# Redesigning a minibinder for a Spirochaetaceae DUF4402 protein

The target is a DUF4402 domain-containing protein from a Spirochaetaceae bacterium.

Target sequence: MLLSAVVLRAEEITPNDLEDALQLLLNQALSVEISARIVENGQETVWTMELSRVTISGRAVTVRLDGSNVVVVVQFTPYIAEDASVLLVAQGQTWVTTSESQDAVYRTAFRSIPINLGEPVVFLPLGNHPIDVNVDTDTDGAFNIELEVRVEPYVGMRTEE

Starting binder: SITFRFRLKSPPFHLNFLELLLKRLGNKPLEAQAKLRAARDSADKVLAVEAEYFPAKSVRRVKEVFDEAERVNAKSEATFTYHPSN

Every structure and binding outcome here was predicted, not measured.

## F6I + P29D + V72P

The predicted effect of F6I + P29D + V72P was weaker binding than the starting design, which served as the template. On the binder's first strand, Phe6 had filled a hydrophobic patch. The smaller isoleucine kept target Trp47, Leu51 and Val63 but lost Ile34, Ala36 and Met49. Asp29, in a loop, traded contact with target Glu12 for a backbone hydrogen bond to Glu11. Pro72 lost target Val54 and may have strained the binder's fourth helix, since proline cannot donate a backbone hydrogen bond.

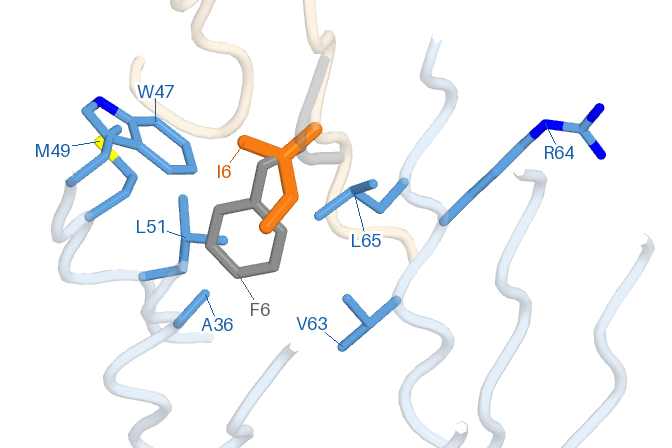
F6I near target Trp47, Met49, Leu51 and Val63, with the old side chain gray, the new one orange and target residues blue. The close-ups each come from a single predicted structure, whose polar contacts are dashed; the text goes by what most predictions agree on, which may be fewer bonds.

## S10A + N73F

The predicted effect of S10A + N73F on binding was negative. The binder's loop residue Ser10 had hydrogen-bonded to target Arg53, which alanine could only rest against. At position 73 in the fourth helix, phenylalanine added contact with target Val54 and Tyr154 but gave up asparagine's hydrogen bond to the Val54 backbone. This stretch of the target may prefer polar partners to extra bulk.

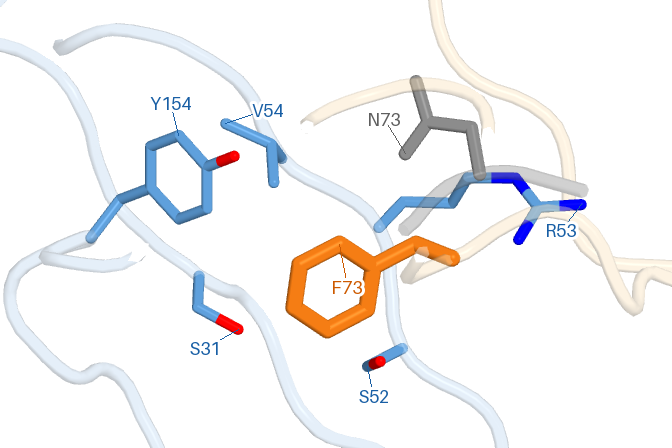
N73F beside target Arg53, Val54 and Tyr154.

## F13N + V59A

Model output for F13N + V59A: severely impaired binding. Phe13, in the binder's first helix, had nestled against target Leu25 and Val54, whereas the small, polar asparagine only grazed Val54. Binder position 59 just brushed target Leu18 before and after. The lost aromatic ring is the more visible explanation, although V59A may have contributed.

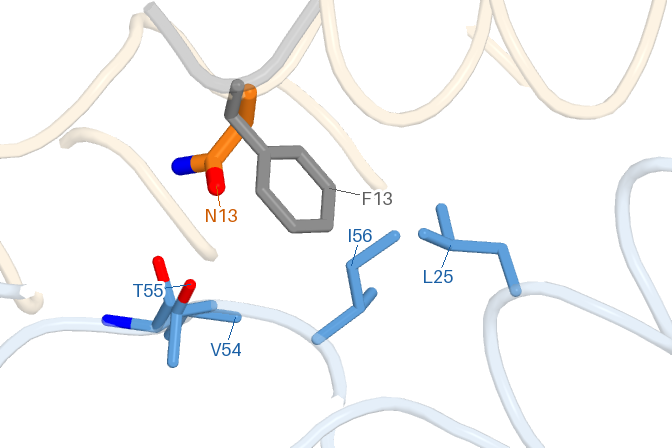
F13N with target Leu25, Val54 and Ile56.

## E19I + P84A

The bottom line on E19I + P84A was much poorer predicted binding. The binder could no longer be placed reliably, so its new contacts are unknown. Isoleucine could not have kept the salt bridge from Glu19, in the first helix, to target Arg59. Pro84, near the binder's tail, had only skimmed target Thr139, which makes the missing charge the likelier cause.

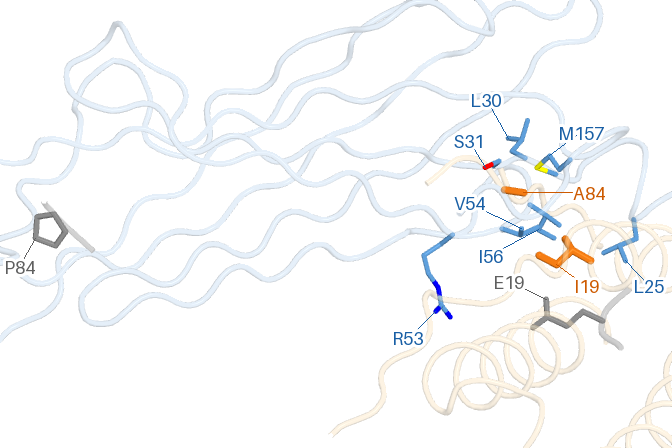
The E19I + P84A variant laid onto the template's pose, with target Leu25, Arg53, Val54 and Ile56.

## N16D + K75Y

Per the model, N16D + K75Y probably lowered affinity. Asp16, in the binder's first helix, stayed against target Ile56 and added a salt bridge to Arg59. In a binder loop, Lys75 had leaned on target Leu51, but tyrosine found no lasting partner. That loss may have outweighed the new charge pair, though neither change was tested alone.

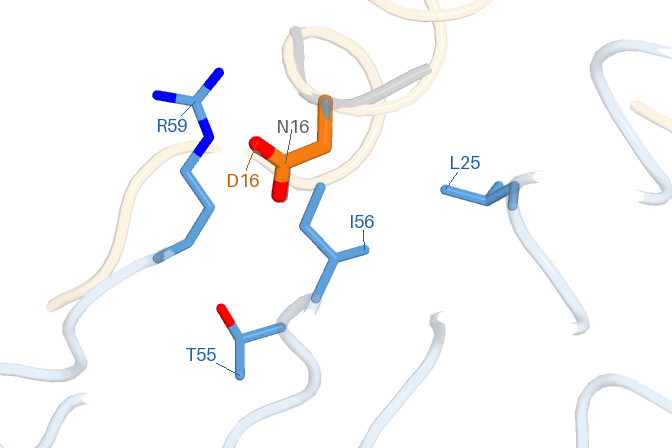
N16D next to target Ile56 and Arg59.

## R24Y + P29D + V59K

The modelled effect of R24Y + P29D + V59K was far weaker binding. Arg24, in the binder's first helix, had formed salt bridges with target Asp17 and Asp20. Tyrosine instead hydrogen-bonded to the Asp17 backbone and touched Ala21. Neither Asp29 nor Lys59 held a stable target contact. Binder Phe17 and Leu21 also slipped off target Leu18, suggesting that the changes together disturbed the hydrophobic fit between the helices.

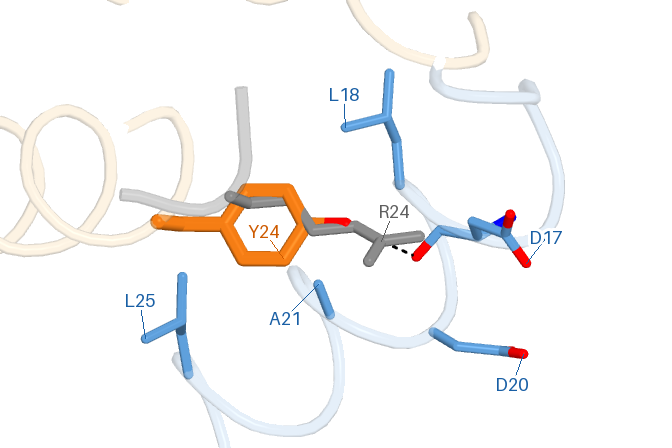
R24Y near target Asp17, Asp20 and Ala21.

## S10L + P55L

The computed effect of S10L + P55L on binding was strongly negative, and no trustworthy binding position emerged. Leucine removed the hydroxyl that binder Ser10 had offered to target Arg53, as alanine had earlier, and added bulk. Binder Pro55 had sat against target Pro15, and replacing its rigid ring may also have loosened that loop.

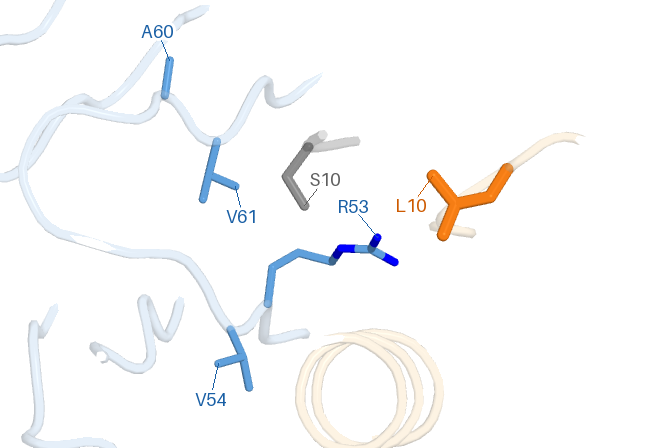
S10L near target Arg53 and Val61, with the variant laid onto the template's pose.

## F17S + L25Y + E77L

Model output for F17S + L25Y + E77L: greatly impaired binding, with the binder's placement left uncertain. Phe17, in the first helix, had covered target Leu18, Ala21, Leu22 and Leu25, a greasy surface that serine is too small and polar to fill. That is a plausible main cause, but it was not isolated. The binder's own Leu25 had contacted target Asp17, while its second-strand Glu77 had hardly reached target Leu51.

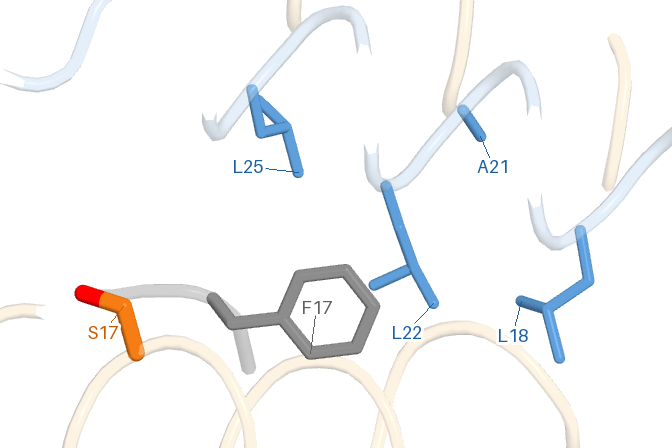
F17S facing target Leu18, Ala21, Leu22 and Leu25.

## L25N + R61E

The bottom line on L25N + R61E was sharply poorer predicted binding. Arg61, in the binder's fourth helix, had paired with target Glu19 and lain along Leu22. Glutamate lost the salt bridge, kept only a faint touch on Leu22 and probably repelled the acidic target helix. Binder Asn25 also let go of target Asp17, merely brushing Glu12 and Ile13.

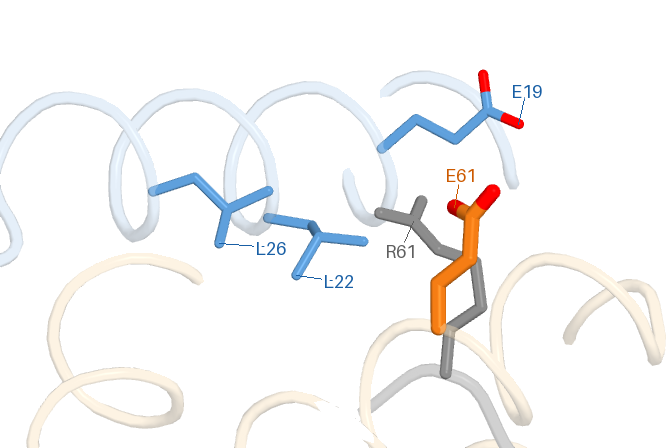
R61E beside target Glu19 and Leu22.

## F13W + V72T + F80M

Per the model, F13W + V72T + F80M probably reduced affinity. Binder Trp13 kept target Leu25 and Val54 and reached Ala29 and Tyr154. Thr72 kept target Val54 and added a hydrogen bond to Tyr154. On the binder's second strand, however, Phe80 had spanned target Ile38, Val46 and Trp47, and methionine retained only Trp47. Thinner coverage of this hydrophobic patch may have outweighed the gains.

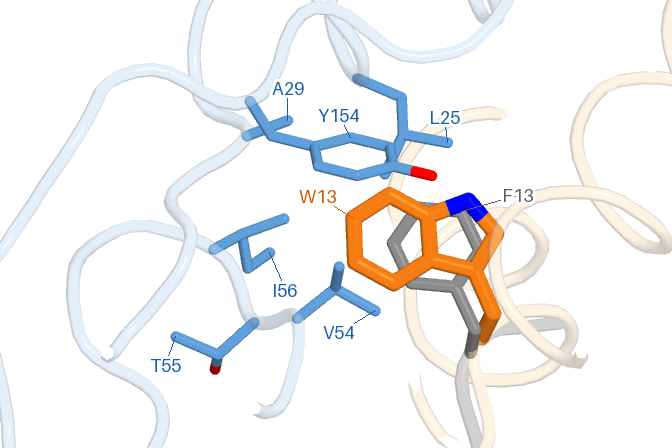
F13W among target Leu25, Ala29, Val54 and Tyr154.

## K9T + P29D + E64R

The predicted effect of K9T + P29D + E64R was stronger binding, and this design became the template. Thr9 preserved the binder's backbone hydrogen bonding with target Thr62, and threonine's branched side chain generally suits a strand. Asp29 kept target Ile13 but not Glu12. Position 64, in the fourth helix, had no consistent target contact either way, though arginine might complement the target's overall negative charge. The contacts do not clearly explain the gain, and P29D had also appeared in designs predicted to bind less well.

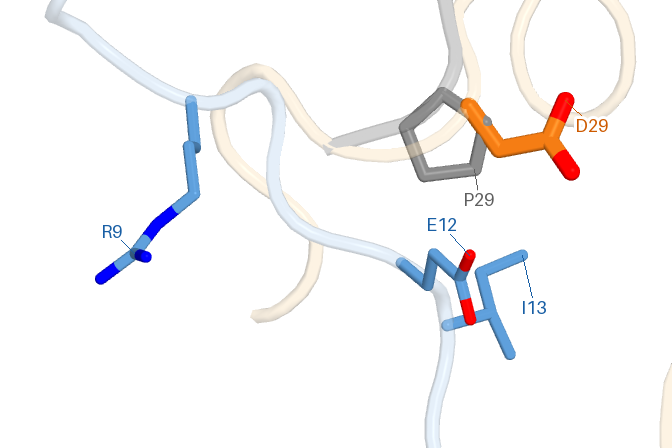
P29D near target Arg9, Glu12 and Ile13.

## I2Y + R7H + R24H

The predicted effect of I2Y + R7H + R24H on binding was roughly neutral, so the template stayed. At the start of the binder's first strand, Tyr2 left target Val133 for Ser68, Asn69 and Phe143, hydrogen-bonding to Asn69. His7 kept the backbone pairing with target Arg64, shedding both a salt bridge to Asp66 and a like-charge encounter with Arg64. His24 stayed against target Asp20 and hydrogen-bonded to Asp17, but lost arginine's salt bridges. Gains and losses may have cancelled.

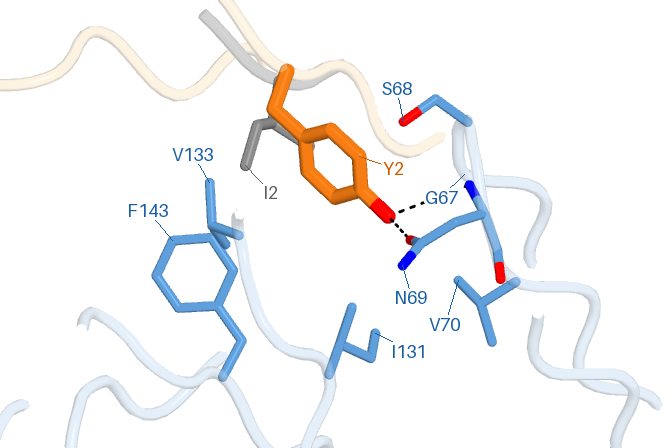
I2Y with target Ser68, Asn69, Val133 and Phe143.

## F6I + E68A + V72P

Model output for F6I + E68A + V72P: impaired binding. Binder Ile6 picked up target Leu65 but again lost Ala36 and Met49. In the fourth helix, Ala68 exchanged contact with target Tyr154 and Gly156 for a backbone hydrogen bond to Tyr154. Pro72 lost target Ser52 and Val54, and neighboring Asn73 lost its hydrogen bonds to Arg53 and Val54. F6I and V72P had now fared poorly together twice, but their effects were never separated.

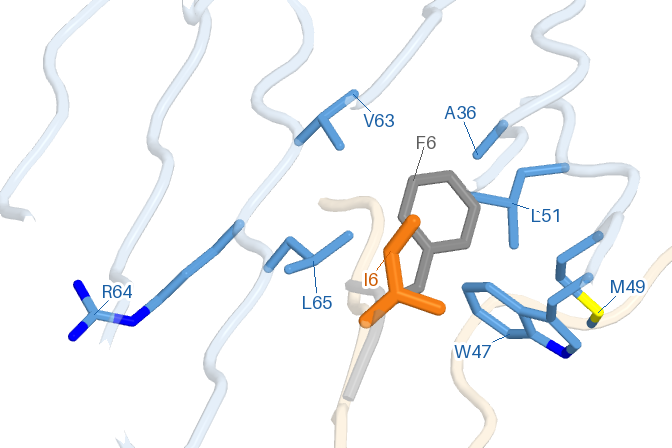
F6I with target Ala36, Trp47, Met49 and Leu65.

## F4L + Q33T

The bottom line on F4L + Q33T was improved predicted binding, making this the new template. On the binder's first strand, Leu4 kept target Leu65 while giving up phenylalanine's contacts with Ile38 and Gly67. Position 33, in the second helix, stayed clear of the target. Elsewhere, binder Ser10 gained a hydrogen bond to the target's Val54 backbone, Asn16 bonded to Arg59, and Phe13 reached Ala29. The smaller leucine may have let the binder settle differently, though Q33T could share the credit.

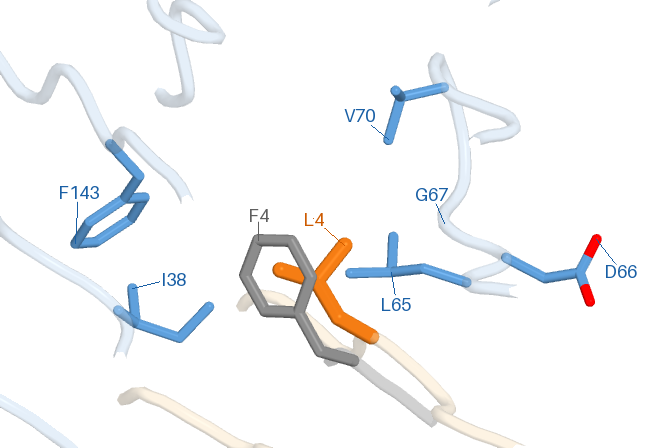
F4L near target Ile38, Leu65 and Gly67.

## R7V + A78K

Per the model, R7V + A78K probably lowered affinity. Val7 kept the backbone pairing with target Arg64, which was also Arg7's only steady contact in this template. On the binder's second strand, Ala78 had tucked against target Trp47 and Met49, whereas lysine kept only Met49. A long, charged side chain may fit that hydrophobic spot poorly. The recently gained hydrogen bonds from binder Ser10 and Asn16 also disappeared.

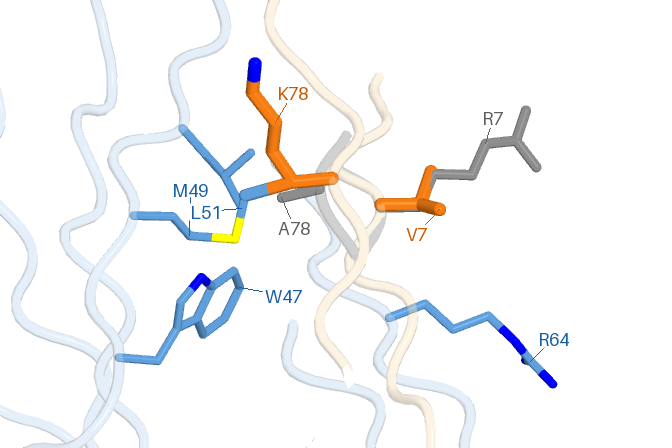
R7V and A78K with target Trp47, Met49, Leu51 and Arg64.

## V65S + E77K

The expected effect of V65S + E77K was binding neither appreciably stronger nor weaker, and the template was kept. Ser65, in the binder's fourth helix, preserved a backbone hydrogen bond to target Tyr154 but lost valine's contacts with Leu22, Leu26 and Gly156. Lys77, like the glutamate before it, only skimmed target Leu51. Binder Leu4 gained target Ile38 and Phe143, which may have offset the loss.

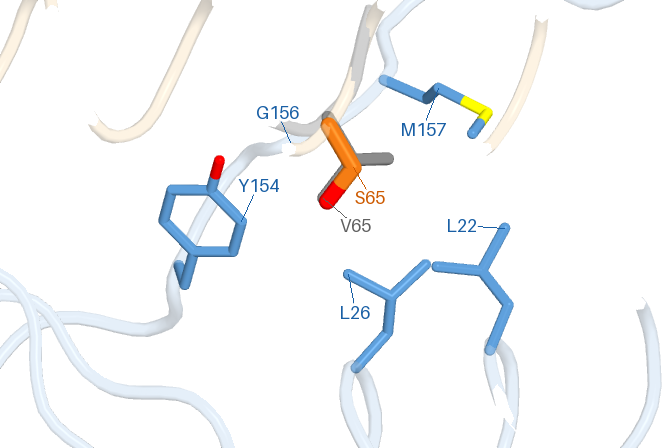
V65S near target Leu22, Leu26, Tyr154 and Gly156.

## The final design

The best design carried F4L + K9T + P29D + Q33T + E64R. It was predicted to bind better than the starting design, with a confidently modelled interface.

Final binder: SITLRFRLTSPPFHLNFLELLLKRLGNKDLEATAKLRAARDSADKVLAVEAEYFPAKSVRRVKRVFDEAERVNAKSEATFTYHPSN

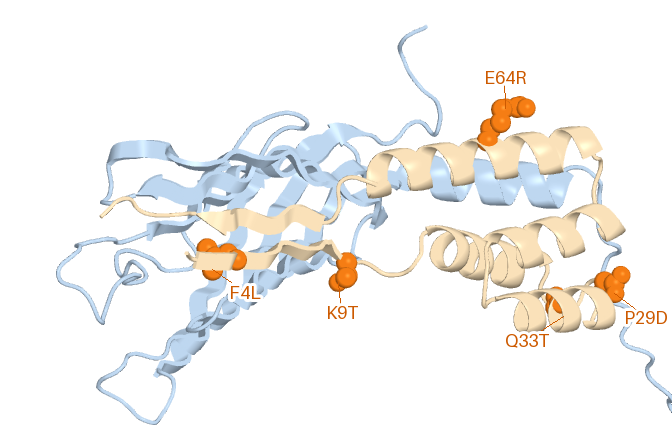
The final complex, with the target pale blue, the binder pale orange and the changed side chains as orange spheres.

## What this target wants

Every design combined changes, so these preferences are inferred. The predictions favor a first strand that pairs with the target's backbone at Thr62, Arg64 and Asp66, with threonine at binder position 9 and hydrophobic side chains alongside: Leu4, Phe6 and Leu8. On the second strand, they favor a small Ala78 and an aromatic Phe80 against the patch around target Trp47.

Across the target's helical surface from Leu18 to Leu25, they favor the binder's large hydrophobic Phe13 and Phe17, supported by Leu20, Leu21 and Val62. Around these, they favor complementary charges: binder Glu19 facing target Arg59, Arg61 facing target Glu19, and Arg24 facing target Asp17 and Asp20, although histidine at 24 was tolerated in one combination. Small polar side chains, binder Ser10 and Asn73, suit target Arg53 and the Val54 backbone.

The predictions argue against shrinking the binder's aromatics at 6, 13, 17 and 80, making 10 or 19 hydrophobic, reversing the charge at 61, putting proline at 72 or placing lysine at 78.